Researcher: The target is an MbcA/ParS/Xre antitoxin family protein from Sphingomonas.

Target sequence: MKNTKHDAANVLSMVQPRFGSAERARIWYEEELIPGFDKRTARQMIHEGRGAEVLDYLAAIDSGIYA

Starting antibody Fv, with heavy (HC) and light (LC) chains each numbered sequentially: VH: EVQLVESGGGLVKPGGSLRLSCAASGFTFSDYDMNWVRQAPGKGLEWVSYISQTGSTIYYADTVKGRFTISRDNAKNSLYLQMNSLRAEDTAVYYCARLNSRKPVWGQGTTVTVSS VL: DIVMTQSPDSLAVSLGERATINCKSSQSLLLKGIGKNDATWFQQKPGQPPKLLIYWGSNRASGVPDRFSGSGSGTDFTLTISSLQAEDVAVYYCQNYLDVPYTFGQGTKLEIK

Modelled complex:
Amino acid sequence: MKNTKHDAANVLSMVQPRFGSAERARIWYEEELIPGFDKRTARQMIHEGRGAEVLDYLAAIDSGIYA
Amino acid sequence: EVQLVESGGGLVKPGGSLRLSCAASGFTFSDYDMNWVRQAPGKGLEWVSYISQTGSTIYYADTVKGRFTISRDNAKNSLYLQMNSLRAEDTAVYYCARLNSRKPVWGQGTTVTVSS
Amino acid sequence: DIVMTQSPDSLAVSLGERATINCKSSQSLLLKGIGKNDATWFQQKPGQPPKLLIYWGSNRASGVPDRFSGSGSGTDFTLTISSLQAEDVAVYYCQNYLDVPYTFGQGTKLEIK
Repeated sequence: MKNTKHDAANVLSMVQPRFGSAERARIWYEEELIPGFDKRTARQMIHEGRGAEVLDYLAAIDSGIYA
Repeated sequence: EVQLVESGGGLVKPGGSLRLSCAASGFTFSDYDMNWVRQAPGKGLEWVSYISQTGSTIYYADTVKGRFTISRDNAKNSLYLQMNSLRAEDTAVYYCARLNSRKPVWGQGTTVTVSS
Repeated sequence: DIVMTQSPDSLAVSLGERATINCKSSQSLLLKGIGKNDATWFQQKPGQPPKLLIYWGSNRASGVPDRFSGSGSGTDFTLTISSLQAEDVAVYYCQNYLDVPYTFGQGTKLEIK
């Protein structure tokens, strides 16, 4: 089983509270470039096998490291 | 205006080679993954290849793996498909595509005919 | 690879009547966590590239008439045209957009009866 679907579900579950809707979270996931990832969206990172880096980034935001 | 324009199609004999180009305009090309999709005469759409925005990740359909090479030049806003060892079943219209859930962009297609 | 299977291969429907096209995927296209499916529907007329109709299984794309609707979830998806118009004569494709390869259904040719 590929990790892509599992990583995508984890990323979306982590960001949905920030946006308050599944639709906004999905738009972020596919369309928004993430700071510090060389102009990549979360979806692009996951397709490149770099989903763990996105999860670490989200965890760091939650802890205030990038704040 | 967002556009993709393919070129480089033509008639080629089996075993030959051809290089397709796709010129992008109206959007930041380097922000997007790109794809080639083909359609044989009277047949359905077949996904051919994917390349990530930096070119670090590439996938091919099994039917073309080892014979086709996708590449991109972000400085020139261009996507390429090098097609080697061409076969009659590669005859198709080849579309350059920015696939995206809400806002896909397709080129007009360029025709490749592989015939003796 | 995710296999997309459409039915029927062709369909003839009278003007003003309902047309229904089905698509089945070999794997679920549902993204858990947000309840959205990565299933896409395209319309293609002769000599033209595909045109987006439906994204995320059920969301109508900008400029697409209200008579087009998408439904279904997981592995079973349906495109419905509630009142067929002459300009709807086309080939319709479903597509997996969950993961590469981004595979297409074989297409359904829609004609006026």

Modeller: Every structure and outcome here reflects a computed prediction of the interface rather than a laboratory measurement.

Researcher: The first candidate is LC D38->N. The aspartate forms salt bridges with target R26 and R43. What happens?

Modeller: Predicted binding is reduced, so the starting design remains our template, the best design so far. The antibody can no longer be placed reliably. Asparagine has a similar shape but no charge, suggesting that negative charge matters beside these arginines.

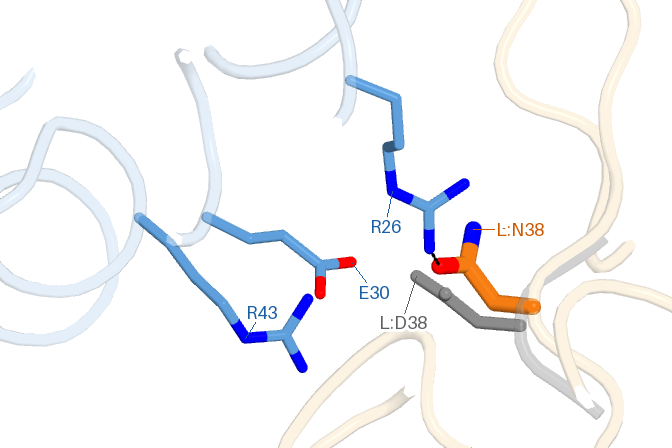
LC D38->N near target R26, E30 and R43, with the old side chain gray, the new one orange and target residues blue. Throughout, dashed lines are the polar contacts of just the one model drawn; only those that persist from model to model count as bonds in the text.

Researcher: What about HC P104->T, where the CDR-H3 proline has no consistent target contact?

Modeller: Predicted binding is greatly improved, and this becomes the template. Threonine makes no consistent contact either. Elsewhere, LC L31 now meets target A8, and LC W56 packs against and hydrogen-bonds to target E30. HC S101 loses its backbone bond to E30, and LC D38 its salt bridge to target R26. Replacing proline may let the loop settle differently, an indirect effect.

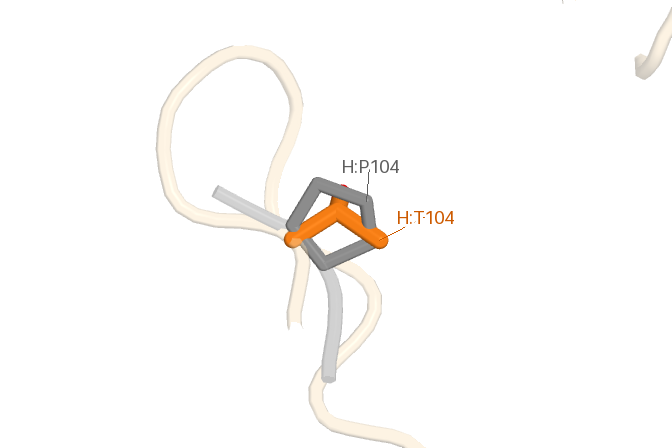
HC P104->T, with no target residue near enough to draw.

Researcher: Next come HC T54->S, HC N100->L, LC K32->D and LC I34->V together. T54 grazes target D38 and R40, N100 grazes target E30 and E31, and K32 has no regular partner. I34 lies against target L12, A25 and R26, with a backbone bond to R26.

Modeller: The combination improves predicted binding, and all four changes enter the template. HC S54 hydrogen-bonds to target R40, HC L100 brushes target E30, LC D32 brushes target A9, and LC V34 sits against target L12, Q16, A22 and R26. LC D38 regains its bridge to R26, while HC T57 leaves target E48. No single change can be credited.

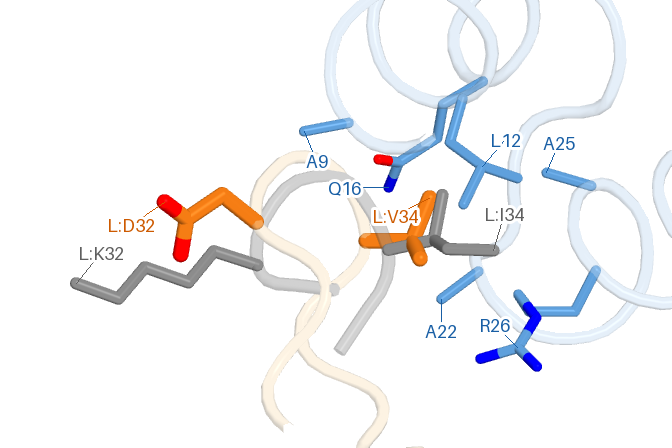
LC I34->V and K32->D near target A9, L12, A22 and R26.

Researcher: HC S101 hydrogen-bonds to target E30. How does S101->G fare?

Modeller: It is computed to be unfavorable, so serine stays. Glycine only skims E30, while LC Y97 picks up E30 and loses a hydrogen bond to target R43. The serine hydroxyl probably helps, and glycine may also loosen the loop.

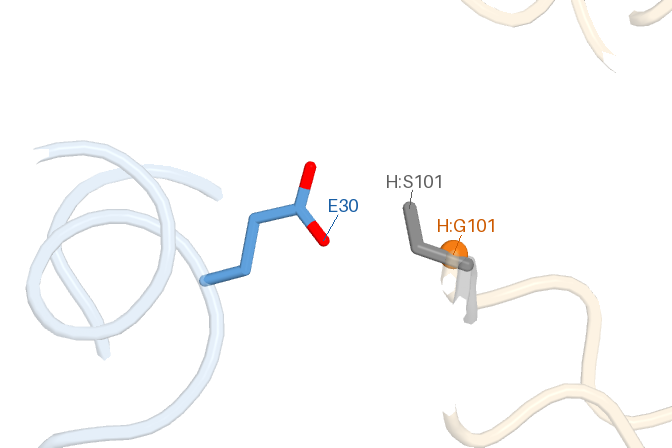
HC S101->G beside target E30.

Researcher: And LC S28->W? This CDR-L1 serine bonds to target K5 through its backbone.

Modeller: Predicted binding is essentially unchanged, and the template keeps serine. Tryptophan preserves the bond, though LC V34 loses its packing with target R26. A backbone interaction plausibly tolerates very different side chains.

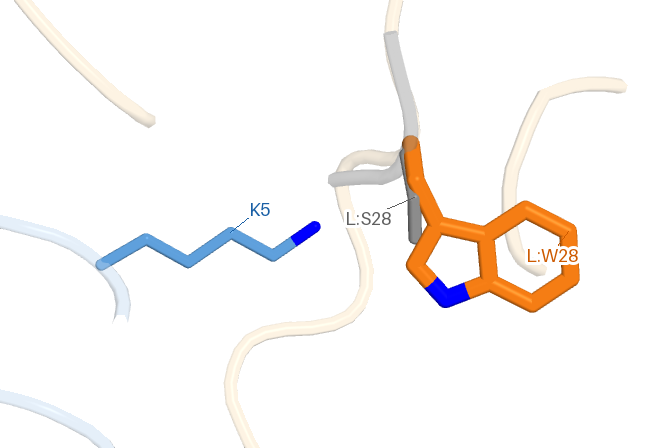
LC S28->W beside target K5.

Researcher: HC L100 has only light contact with target E30. What does L100->Y do?

Modeller: It sharply reduces predicted binding, so leucine stays. Tyrosine packs against E30 and hydrogen-bonds to its backbone, LC D38 gains a salt bridge to target R43, and LC L31 leaves target A8. These contacts do not explain the loss, though the ring may be too bulky here.

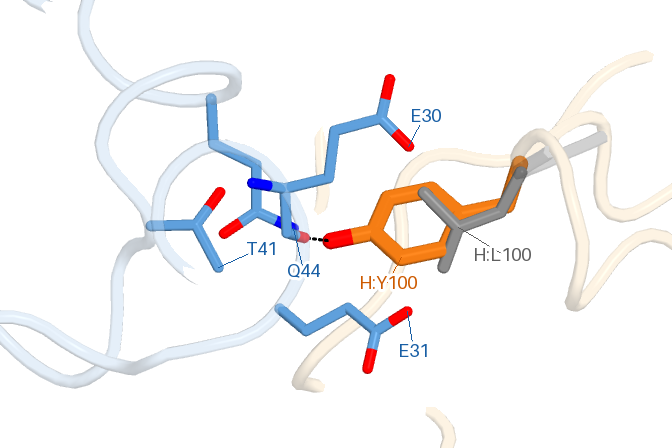
HC L100->Y near target E30, E31, T41 and Q44.

Researcher: Consider HC D33->E, HC S101->L, LC L31->I and LC Y97->F. D33 and S101 hydrogen-bond to target Q44 and E30 respectively, L31 rests on target A8 and L12, and Y97 both packs against and hydrogen-bonds to target R43.

Modeller: This candidate is computed to be strongly unfavorable and is dropped. The antibody docks differently: HC E33 grazes target R24, HC L101 meets target I27, LC I31 lies on target R18 and F19, and LC F97 makes packing and backbone contact with R24. Disrupting several polar interactions together may undermine the original placement.

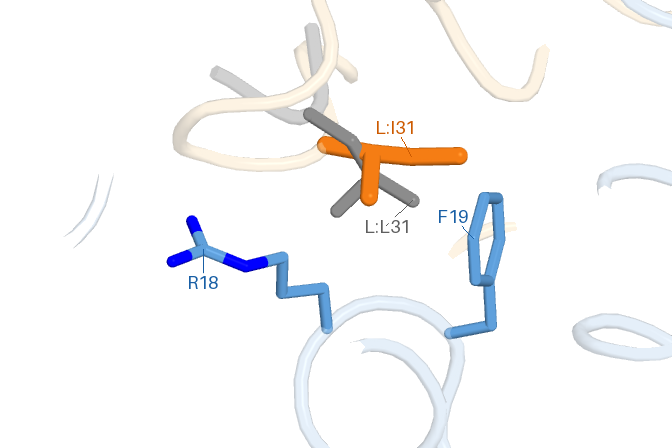
LC L31->I near target R18 and F19, with the old binder overlaid on the new pose.

Researcher: LC K36 lies against target A22 and R26. What follows from K36->S?

Modeller: Predicted binding is improved, and serine joins the template. It hydrogen-bonds to R26, and HC D31 gains packing with target L33. The likely benefit is replacing a positive charge beside an arginine with a neutral polar group.

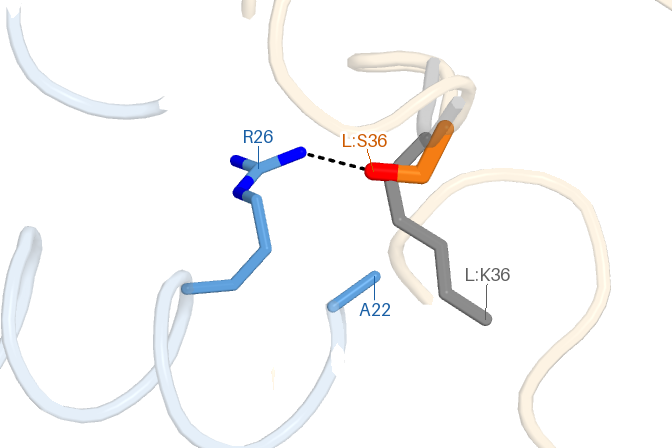
LC K36->S beside target A22 and R26.

Researcher: How about HC L100->I, where leucine still just brushes target E30?

Modeller: That leaves predicted binding about unchanged, and leucine is retained. Isoleucine makes the same marginal contact, so either aliphatic shape seems to fit where tyrosine does not.

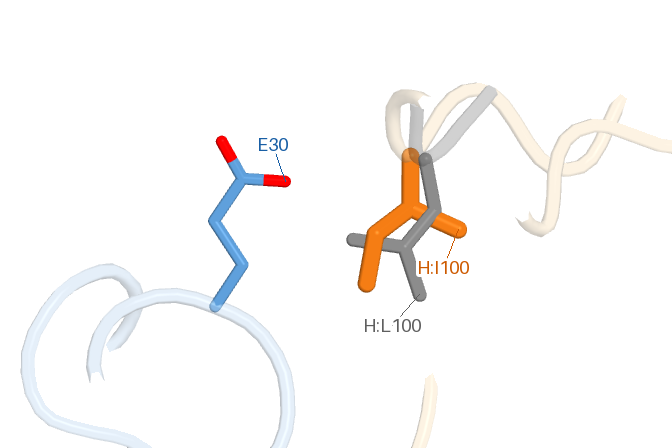
HC L100->I beside target E30.

Researcher: LC S36 hydrogen-bonds to target R26. What about S36->V?

Modeller: Predicted binding is reduced, so serine stays. Valine packs against target A22 and R26 without that bond. Contacts also shift around target K5, which loses its bonds to LC S28 and engages LC Q27 and L31. A branched, nonpolar side chain may suit the arginine poorly and disturb CDR-L1.

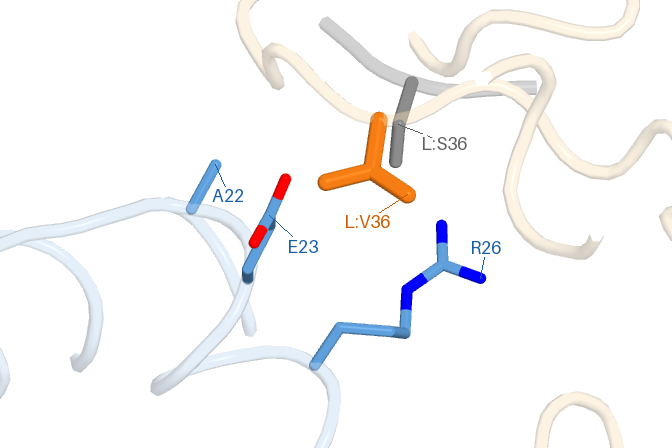
LC S36->V near target A22, E23 and R26.

Researcher: And LC S36->Q, replacing that same partner of target R26?

Modeller: Here predicted binding is roughly unchanged, and the template stands. Glutamine only skims target A22, E23 and R26. The hydrogen bond therefore looks dispensable. Being polar and uncharged may be what separates serine and glutamine from lysine and valine.

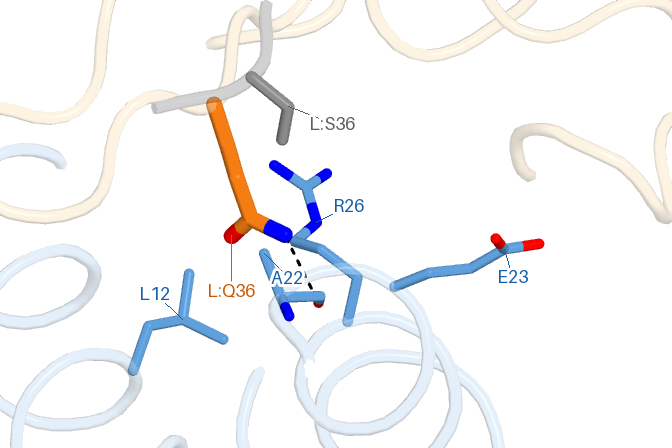
LC S36->Q near target L12, A22, E23 and R26.

Researcher: Another candidate combines HC S54->T with LC V34->I, S36->K and L98->Y. S54 now only grazes target R40, V34 sits against target L12, A22 and R26, S36 bonds to R26, and L98 rests on target K5.

Modeller: Predicted binding is greatly reduced, and none is kept. HC T54 and LC Y98 retain their partners, LC I34 adds target Q16, and LC K36 packs only against target A22. LC S28 and L30 lose their bonds to target K5. The returning lysine plausibly contributes, given its earlier comparison with serine, but its share is uncertain.

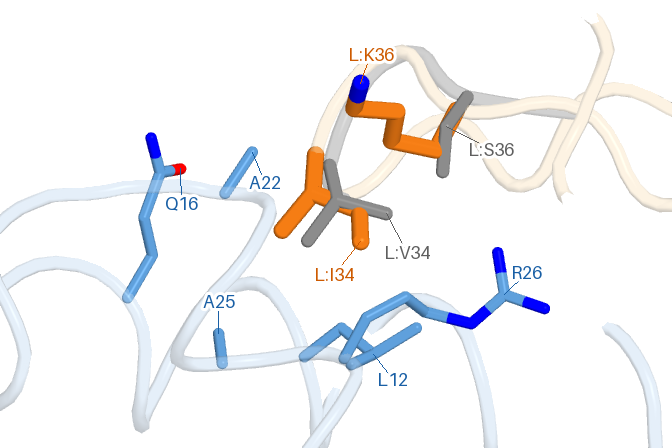
LC V34->I and S36->K near target L12, Q16, A22 and R26.

Researcher: In CDR-L2, LC W56 covers target R26, I27 and E30 and hydrogen-bonds to E30. How does W56->R compare?

Modeller: It is computed to be unfavorable, so tryptophan remains. Arginine forms salt bridges with target E23 and E30, but gives up I27 and brings positive charge against R26. LC Y97 also loses a bond to target R43. Repulsion and lost ring packing probably outweigh the new bridges.

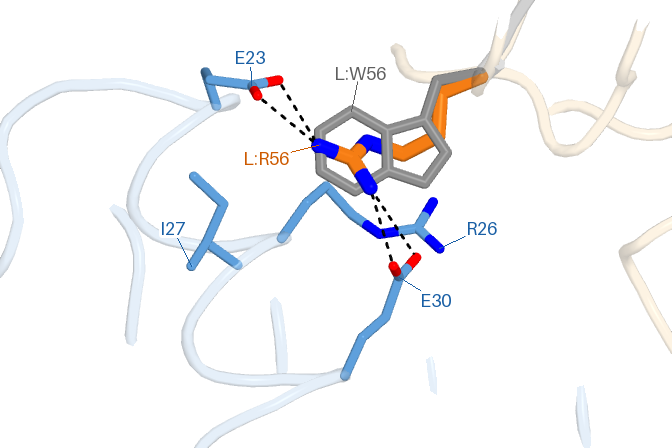
LC W56->R among target E23, R26, I27 and E30.

Researcher: Take HC Q53->Y and K103->N with LC N37->G and D38->S. Q53 skims target D38, K39, R40, Q44 and E48, and K103 lies against target E31. N37 grazes target R26, while LC D38 forms a salt bridge with R26 and sits near the like-charged target E30.

Modeller: Together they strongly reduce predicted binding and are discarded. No dependable arrangement emerges, so the new contacts are unknown. Losing the LC D38 charge is a suspect, since asparagine there is also unfavorable, but the other changes may contribute.

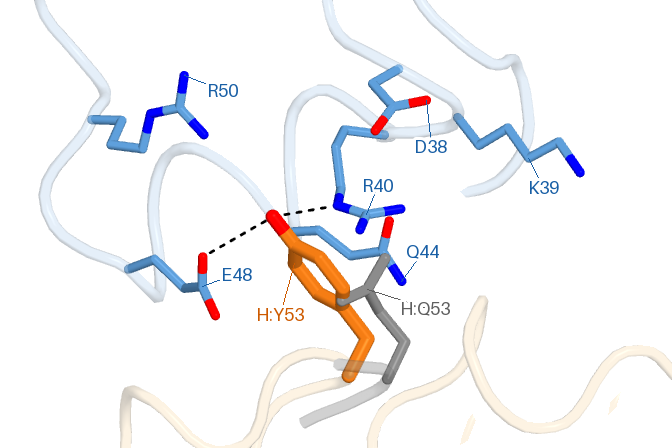
HC Q53->Y near target D38, K39, R40, Q44 and E48.

Researcher: What of HC R102->L with LC G33->S, Y97->D and D99->Y? R102 meets target I27 and pairs with target E31, G33 skims target A9, L12, S13 and Q16, and Y97 holds target R43. D99 pairs with target K2, rests on target T4 and H47, and hydrogen-bonds to H47.

Modeller: The set is computed to be highly unfavorable, and the template stays. The complex is too uncertain to assign contacts. Removing salt bridges and packing from both CDR3 loops is a likely cause, though no change is isolated.

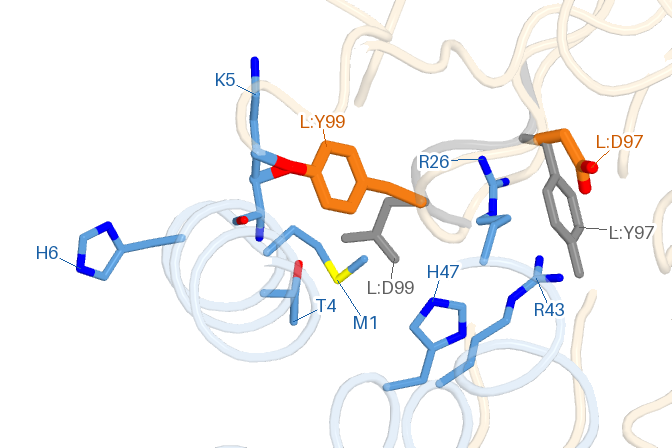
LC D99->Y and Y97->D near target T4, K5, R43 and H47.

Researcher: Now HC S101->I with LC G33->S, V34->K and L98->R. S101 bonds to target E30, G33 brushes the target helix around L12, V34 sits against target L12, A22 and R26, and L98 rests on target K5.

Modeller: Predicted binding is much reduced, so these are left behind. HC I101 and LC S33 lack consistent contacts, LC K34 merely grazes target Q16 and A22, and LC R98 presses against the like-charged K5. Lost hydrophobic packing, the missing E30 bond and charge repulsion could all contribute.

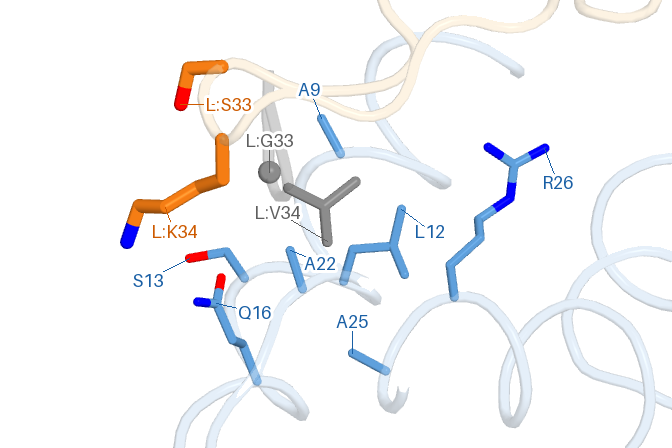
LC V34->K and G33->S near target L12, Q16, A22 and R26.

Researcher: What does LC V34->I do alone, given valine's packing with target L12, A22 and R26?

Modeller: Predicted binding is effectively unchanged, and valine stays. Isoleucine meets target L12, Q16 and A22, while LC S36 takes up packing with R26. Either hydrophobic residue appears suitable, so this swap alone is unlikely to explain the combined candidates that include it.

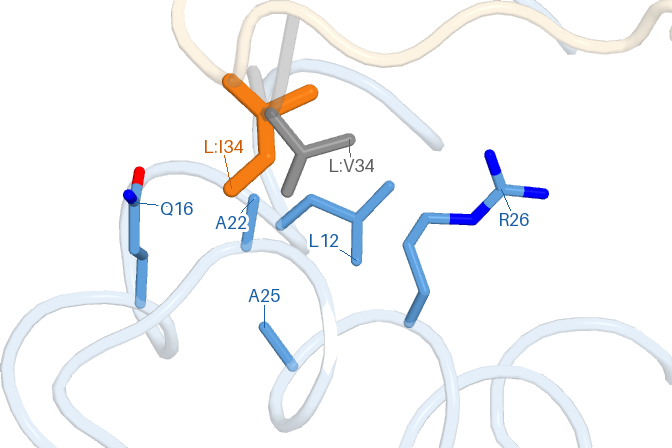
LC V34->I near target L12, Q16, A22 and R26.

Researcher: HC S56, in CDR-H2, lightly contacts target E48. What about S56->K?

Modeller: With lysine, predicted binding is about unchanged, so serine remains. Lysine sits near the like-charged target R40 and gains no salt bridge to E48. This position probably contributes little.

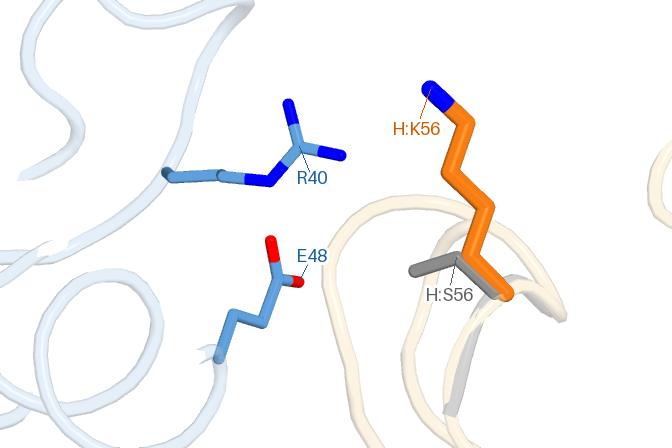
HC S56->K near target R40 and E48.

Researcher: Which design is best overall?

Modeller: The template carrying HC T54->S, N100->L and P104->T with LC K32->D, I34->V and K36->S. Its predicted binding is greatly improved over the start, and its interface is modelled with confidence.

Final sequence: VH: EVQLVESGGGLVKPGGSLRLSCAASGFTFSDYDMNWVRQAPGKGLEWVSYISQSGSTIYYADTVKGRFTISRDNAKNSLYLQMNSLRAEDTAVYYCARLLSRKTVWGQGTTVTVSS VL: DIVMTQSPDSLAVSLGERATINCKSSQSLLLDGVGSNDATWFQQKPGQPPKLLIYWGSNRASGVPDRFSGSGSGTDFTLTISSLQAEDVAVYYCQNYLDVPYTFGQGTKLEIK

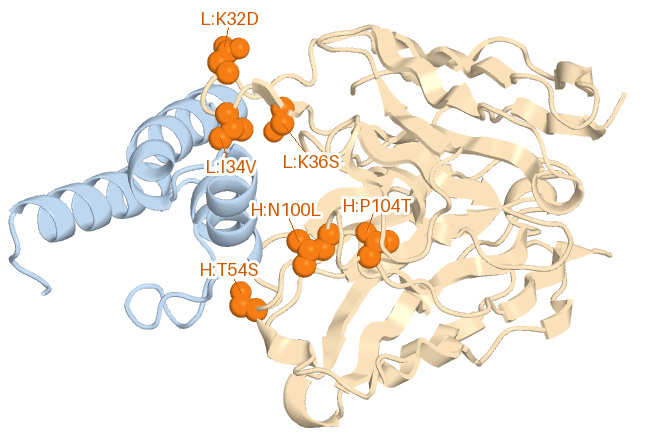
The whole final complex, with the target pale blue, the binder pale orange and side chains differing from the start as orange spheres.

Researcher: What does this target want from a binder?

Modeller: Around target R26, the predictions favor a negative charge at LC 38, a neutral polar residue at LC 36 and tryptophan at LC 56, with valine or isoleucine at LC 34 against target L12 and A22. In CDR-H3, they favor serine at HC 101 facing target E30, leucine or isoleucine at HC 100, and threonine over proline at HC 104, despite its lack of steady contact.

The modelled interface also rests on HC R102 and K103 at target E31, HC D31 and D33 at target Q44, LC Y97 and Y102 at target R43, LC D99 at target K2 and H47, and the CDR-L1 backbone at target K5. These charged and hydrogen-bonding groups look worth preserving, although their individual contributions are not isolated.

The predictions disfavor added positive charge beside target R26, neutralizing LC D38, valine at LC 36, glycine at HC 101 and tyrosine at HC 100, even when such a change brings new contacts.